Side-chain replacements in a nanobody against a Eubacteriales phage protein

A phenylalanine on a helix, flanked by acidic side chains, marked the site on the target, a phage protein from Eubacteriales. Nothing here was measured: the structures were predicted, and the effect of each replacement was inferred from a computed assessment of the interface.

Target sequence: MDKYDKELLKKIDSGEELTRSELCDIIFEFEIERKDGGNRRWSRSVTTISKIGDRYFSTTWEEGLTEYQENEYYYQPVEVEKKTYEKTITVNEWVPVNQESEDK

Starting nanobody: QVKLEESGGGLVQAGRSLRLSCAASEHLRSVGRLGWFRQAPGKERESVAVIRTYDGRTSYADSVKGRFTISRDNAKKTLYLQMNSLKPEDTAVYYCAALRGRFTDLASWGQGTQVTVSS

Predicted structure:
Amino acid sequence: MDKYDKELLKKIDSGEELTRSELCDIIFEFEIERKDGGNRRWSRSVTTISKIGDRYFSTTWEEGLTEYQENEYYYQPVEVEKKTYEKTITVNEWVPVNQESEDK
Amino acid sequence: QVKLEESGGGLVQAGRSLRLSCAASEHLRSVGRLGWFRQAPGKERESVAVIRTYDGRTSYADSVKGRFTISRDNAKKTLYLQMNSLKPEDTAVYYCAALRGRFTDLASWGQGTQVTVSS
């Protein structure tokens, strides 16, 4: 982990807000995963997971979808961890009462 | 997924120029880095030129500095490589790439375009 990475983590840990340039770095240079929200007319919400050293951060930002709409970086990163769990869902469906072989 | 399509390759005499184009299916601002890579016969794929989309900073392989220029047109969703003063050692398949982060195992690649430089 280089000097810049350590200084970035120190700034995050202190609660100091990252600059636009620093937000772009955490979003794009440290990206390991992204999840796109639904497209709106001009933009969509994106959540990026970033890895700095052994730590993970989630940052939500707005991606411009038109020629002239710029990206916007309104939110600071939040430290996250990956949790895996299972959930059971109940599925109900209506099926035909009489499904016999068809005559050829 | 960003789809990439290269064009502009071909056969050219040493000392001449070519311009490669790469059309993207998404706005270029959707990835952090765009780049050109090349692979000569019997060699590993190597980075040629990279541009960071959010600040426009560029980097070049030493072998192409001063001769090649990476650029983009956001409105056309197109990445360019201007290749001047071409040399036989520039002969390779050139690939456009959309690079996510510096952990680039997840890069999206174009199909490649052949550039052949004759003496």

Numbering runs sequentially along each chain and follows no antibody scheme. In the starting model, that phenylalanine, target Phe28, lay against Tyr54 of the nanobody's CDR2. Binder Arg52, Arg33 and Arg100 formed salt bridges with target Asp25, Glu29 and Glu31, respectively, while CDR1 reached the neighbouring target strands and the loop from Leu65 to Asn71. This design served as the first lead.

1. Arg102→Lys, in CDR3, was predicted to impair binding. The arginine had formed a salt bridge with target Asp5, rested against Phe30 and shared a main-chain hydrogen bond with Glu29. With lysine, the nanobody could not be placed reliably, which suggested that positive charge alone was not enough in this background.

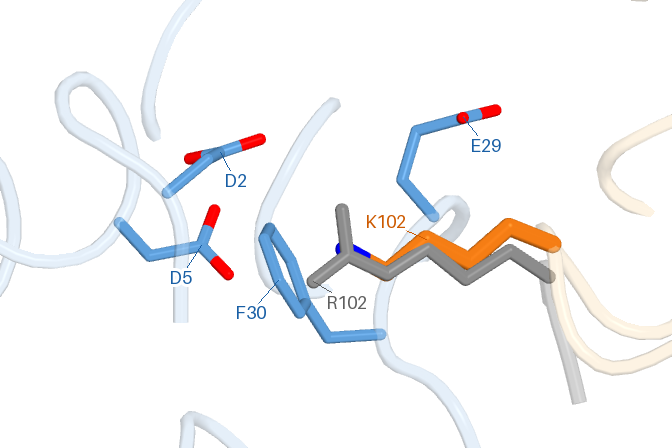
Arg102→Lys, with the old side chain in gray, the new one in orange, and target Asp2, Asp5, Glu29 and Phe30 in blue. These views use one predicted model apiece and draw its polar contacts as dashes; the discussion ignores those that don't recur across predictions.

2. Ser30→Tyr, in CDR1, weakened the modelled interaction. Serine had used its backbone to hydrogen-bond to Arg34 on a target strand. The variant gave no dependable arrangement to inspect, but a bulky ring may have been a poor match for this highly charged patch.

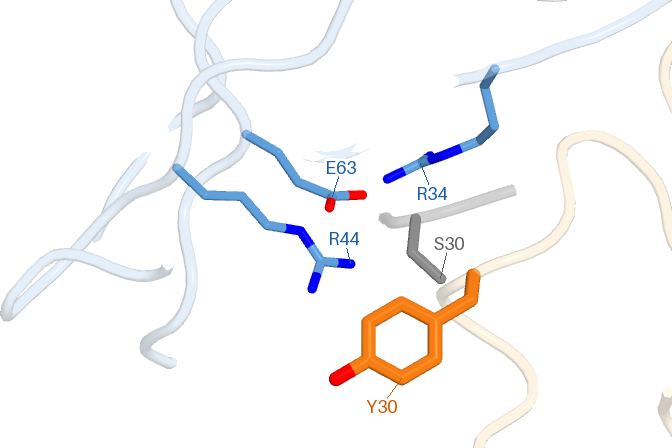
Ser30→Tyr beside target Arg34, Arg44 and Glu63.

3. Gly101→Asn, in CDR3, was expected to reduce affinity. Glycine had joined target Phe28 through a hydrogen bond between the main chains, and with asparagine the docking became uncertain. So close an approach probably left little room for a side chain.

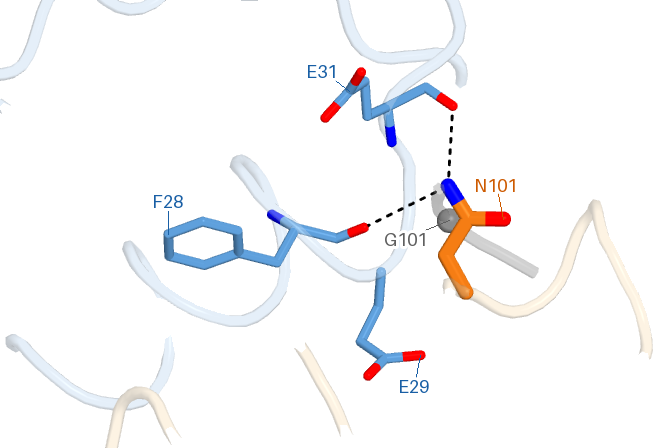
Gly101→Asn with target Phe28, Glu29 and Glu31.

4. Gly32→Met, in CDR1, brought a predicted loss. This glycine had only grazed target Phe28, yet methionine left the complex without a well-defined geometry. The added bulk may have crowded the phenylalanine or altered the shape of the binder loop.

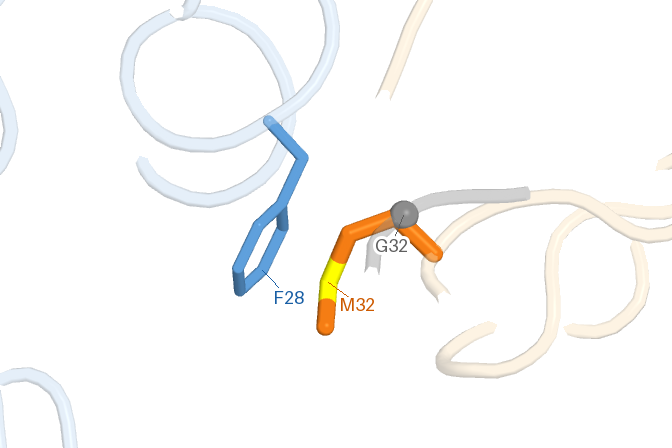
Gly32→Met next to target Phe28.

5. Tyr54→Trp, in CDR2, left predicted binding about the same, and tyrosine was kept. It had lain against target Cys24 and Phe28 while hydrogen-bonding to Asp25 and Glu29. Tryptophan preserved that packing and the bond to Asp25, and leaned on Glu29 instead. Elsewhere, binder Ser30 gained a hydrogen bond to target Glu63 and binder Arg102 a salt bridge to Glu29, but binder Asp55 approached the similarly charged target Asp25. These shifts may have offset one another.

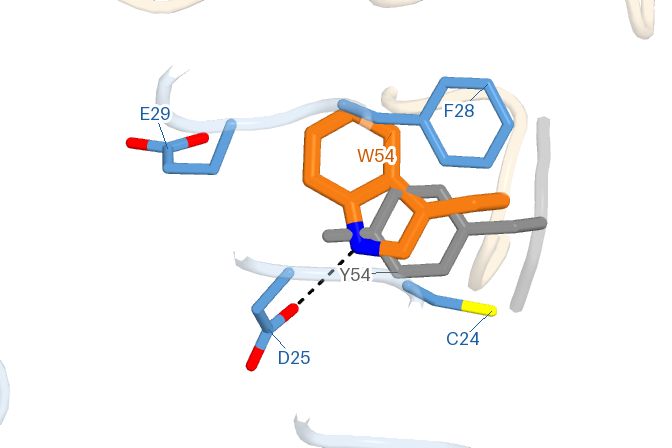
Tyr54→Trp among target Cys24, Asp25, Phe28 and Glu29.

6. With Glu26→Arg, in CDR1, the modelled interaction got weaker. Glutamate had made glancing contact with target Arg44, and the variant had no reliable placement. Reversing the charge plausibly set one arginine against another, despite the acidity of the site as a whole.

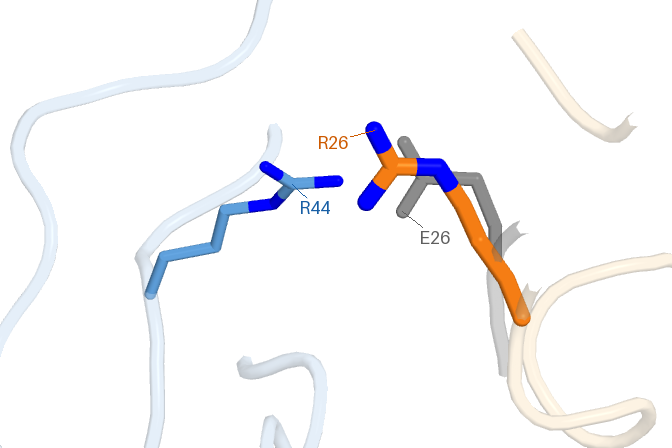
Glu26→Arg near target Arg44.

7. Tyr54→Phe was predicted to impair binding. Removing the hydroxyl took away the side chain's means of hydrogen-bonding to target Asp25 and Glu29, and no convincing complex emerged. Since tryptophan had been tolerated, the helix appeared to favor a ring that also carried a hydrogen-bond donor.

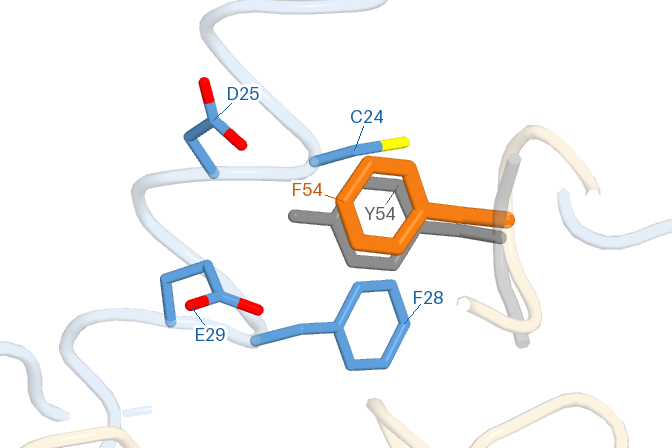
Tyr54→Phe with target Cys24, Asp25, Phe28 and Glu29.

8. Arg102→Ile lowered the expected affinity. Short, branched and uncharged, isoleucine could not reproduce the salt bridge to target Asp5, and the nanobody's position became uncertain. A hydrophobic group near target Phe30 was apparently no substitute for the arginine.

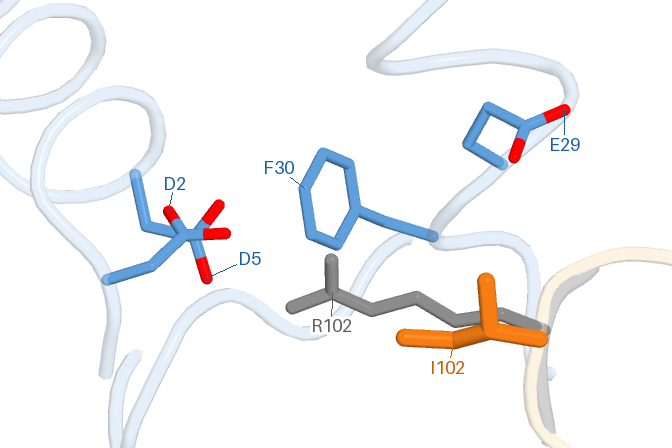
Arg102→Ile alongside target Asp2, Asp5, Glu29 and Phe30.

9. Phe103→Gln, in CDR3, was predicted to improve binding, and this variant became the current lead. Phenylalanine had rested on target Phe30, whereas glutamine made no persistent contact with the target. The contacts did not explain the gain, although removing the large ring may have let CDR3 settle more comfortably.

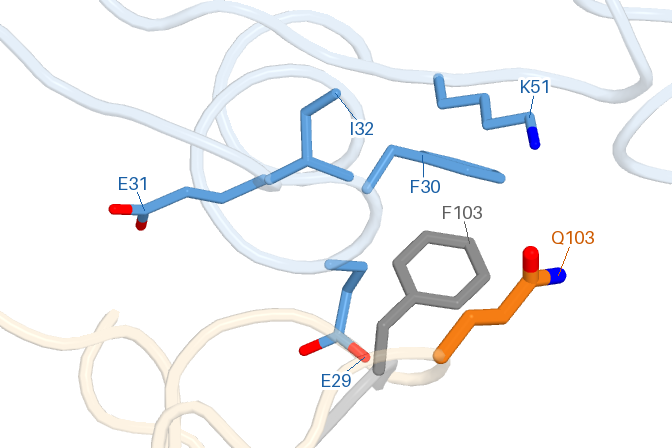
Phe103→Gln with target Glu29, Phe30, Glu31, Ile32 and Lys51.

10. Ser30→Arg strengthened the modelled interaction and was carried forward with Gln103. Arginine kept the backbone hydrogen bond to target Arg34, added salt bridges to Asp36 and Glu63, and lay along Glu63. Binder Arg100 also came to rest against target Arg34. The new charge sat close to target Arg34 and Arg44, but pairing with the carboxylates on these strands presumably outweighed that repulsion.

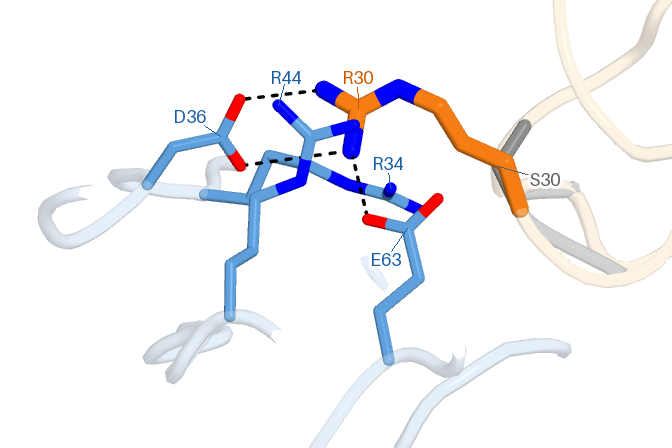
Ser30→Arg amid target Arg34, Asp36, Arg44 and Glu63.

11. Arg102→Lys, now made in the current lead, had little effect on expected affinity and was not retained. Lysine lost the salt bridge to target Asp5, but kept the main-chain bond to Glu29 and packed against Glu29 and Phe30. The same replacement had been a predicted loss in the starting design, so the intervening changes may have made the interface less dependent on this arginine.

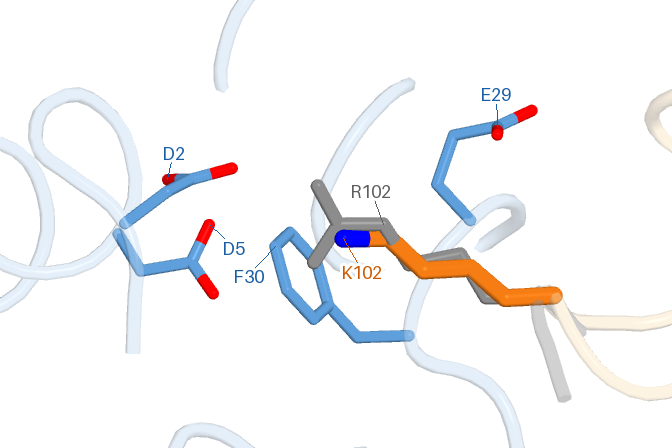
Arg102→Lys with target Asp2, Asp5, Glu29 and Phe30.

12. Arg29→Lys, in CDR1, produced neither a predicted gain nor a loss, so arginine stayed. It had hydrogen-bonded to the target backbone at Gly64, Thr66, Glu67 and Gln69. Lysine retained the bonds to Thr66 and Gln69, the packing against Gly64 and Asn71, and the bond from its own backbone to Asn71. Binder Tyr54 also picked up a hydrogen bond to target Glu29. Either long, cationic donor seemed able to serve this target loop.

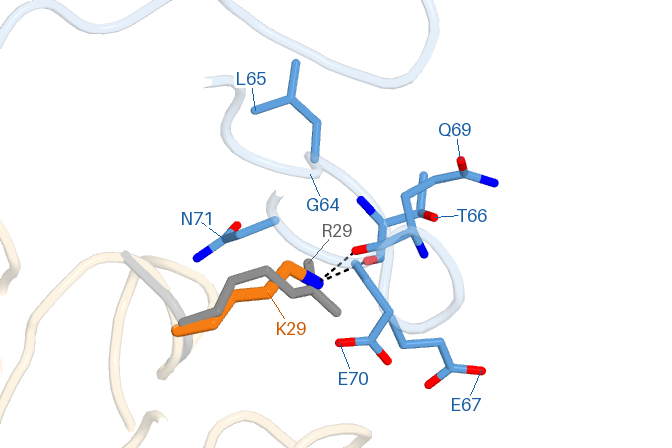
Arg29→Lys beside the target segment from Gly64 to Asn71.

13. Gly101→Lys caused a large predicted loss. Where glycine had bonded to the main chain of target Phe28, lysine yielded no trustworthy docking, even with acidic target residues nearby. Together with the asparagine result, this pointed to a need for glycine's small size or backbone freedom.

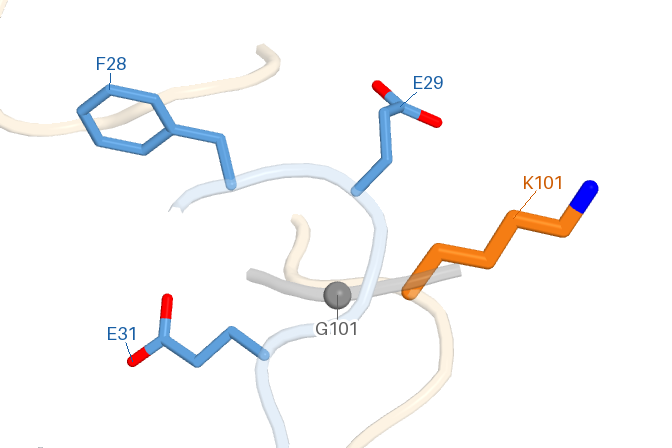
Gly101→Lys, laid onto the earlier design's pose, with target Phe28, Glu29 and Glu31.

14. Asp105→Ala, in CDR3, was expected to enhance affinity and joined the current lead. Neither residue made lasting contact with the target. Elsewhere, binder Tyr54 regained its hydrogen bond to target Glu29, while binder Arg102 lost its main-chain bond to that residue. The benefit was probably indirect, arising from a change in loop conformation or from removing negative charge from a binder facing an acidic surface.

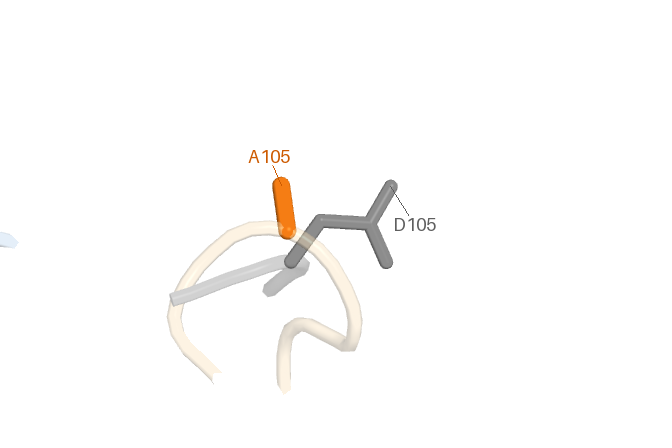
Asp105→Ala, with no target residue close enough to be drawn.

15. Arg30→Tyr made the modelled interaction much weaker. Tyrosine preserved the backbone bond to target Arg34 and packed against that residue, but gave up the salt bridges to Asp36 and Glu63. A close approach between binder Glu26 and target Glu63 also disappeared, evidently without compensating. The result supported charge pairing as the source of arginine's advantage here.

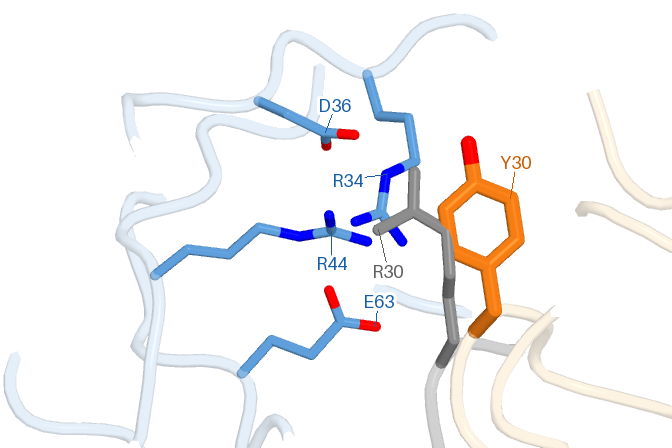
Arg30→Tyr among target Arg34, Asp36, Arg44 and Glu63.

16. Tyr54→Met reduced the predicted affinity. Methionine lay against target Ser21 and Cys24, losing both the packing against Phe28 and the hydrogen bonds to Asp25 and Glu29. As with phenylalanine, hydrophobic contact alone seemed insufficient on this partly acidic face of the helix.

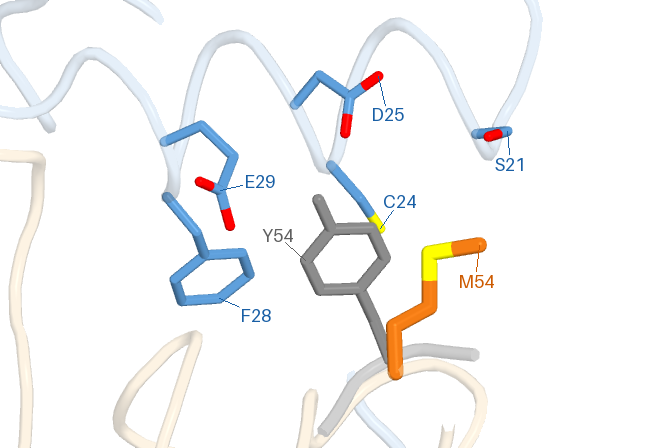
Tyr54→Met with target Ser21, Cys24, Asp25, Phe28 and Glu29.

17. After Gln103→Ile, the modelled interaction was essentially unchanged, and glutamine remained. It had only brushed target Ile32, whereas isoleucine packed against it without evident benefit. With polar and aliphatic residues faring alike, the earlier gain at this position more likely came from losing phenylalanine than from any special property of glutamine.

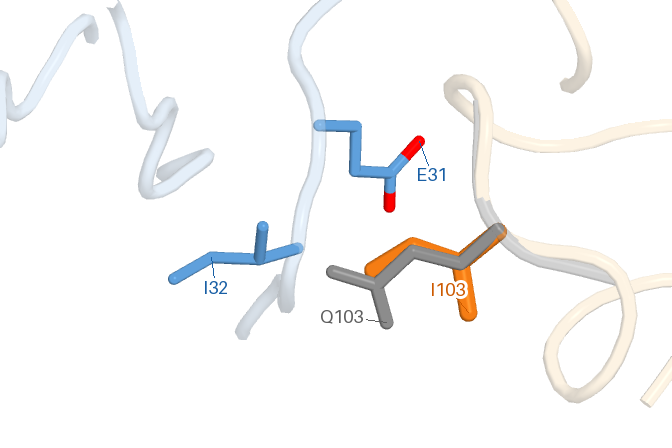
Gln103→Ile near target Glu31 and Ile32.

18. Gly32→Val was predicted to impair binding severely. Glycine's light contact with target Phe28 gave way to a complex that could not be positioned with confidence. Both a flexible methionine and a branched valine had now fared poorly, suggesting that this position had little room for a side chain or needed a backbone shape suited to glycine.

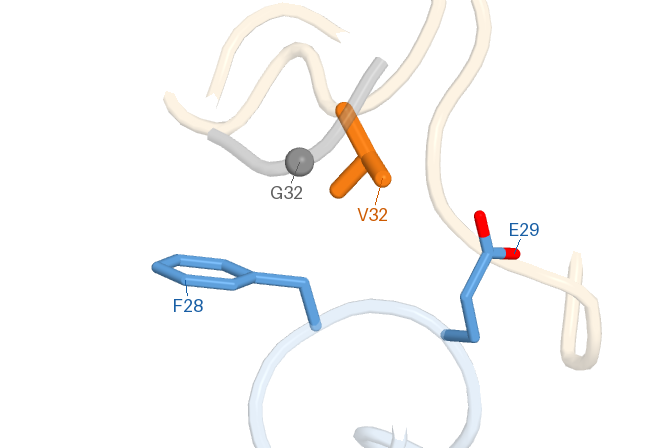
Gly32→Val beside target Phe28 and Glu29.

19. Tyr54→Arg sharply reduced the expected affinity. Arginine could in principle have paired with target Asp25 or Glu29, the partners of the tyrosine hydroxyl, but no credible arrangement resulted. A donor without an aromatic ring to cover Cys24 and Phe28 apparently did not suit the helix.

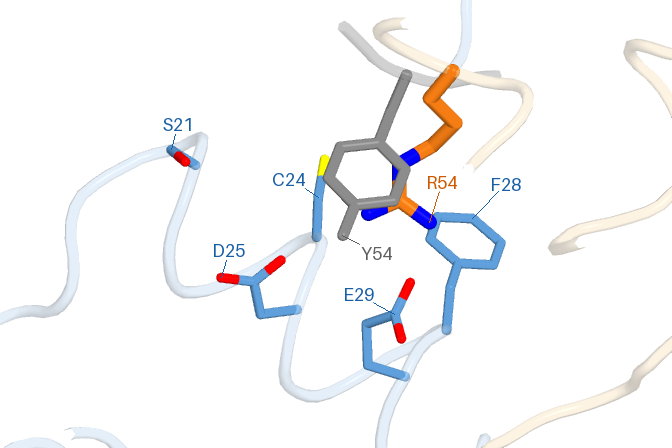
Tyr54→Arg alongside target Ser21, Cys24, Asp25, Phe28 and Glu29.

The best design was variant 14, which combined Ser30→Arg, Phe103→Gln and Asp105→Ala. Its modelled interaction was far stronger than that of the starting nanobody, although the interface was predicted with only moderate confidence.

Final nanobody: QVKLEESGGGLVQAGRSLRLSCAASEHLRRVGRLGWFRQAPGKERESVAVIRTYDGRTSYADSVKGRFTISRDNAKKTLYLQMNSLKPEDTAVYYCAALRGRQTALASWGQGTQVTVSS

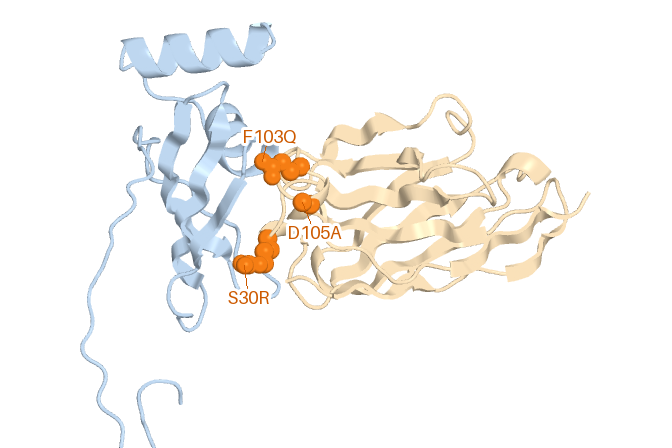
The whole final complex, with the target in pale blue, the binder in pale orange, and binder side chains Arg30, Gln103 and Ala105 as orange spheres.

Overall, the predictions favored a binder that met the target's carboxylates with well-placed arginines. Binder Arg30 paired with target Asp36 and Glu63, while Arg33, Arg52 and Arg100, none of which was varied, engaged target Glu29, Asp25 and Glu31. Binder position 102 was safest as arginine, facing target Asp5, though lysine was tolerated in an improved background. Along the target loop, binder His27 supplied packing and a hydrogen bond, and position 29 accepted either arginine or lysine.

Around target Phe28, the models preferred an aromatic hydrogen-bond donor, tyrosine or tryptophan, at binder position 54, with glycine at 32 and 101. At the margin, they favored glutamine or isoleucine over phenylalanine at 103, and alanine over aspartate at 105. The predicted liabilities were side chains in place of those glycines, tyrosine at 30, isoleucine at 102, and the loss of either ring or donor at 54. Indiscriminate positive charge was also disfavored, notably in place of binder Glu26, which paired with target Arg44 in the final model.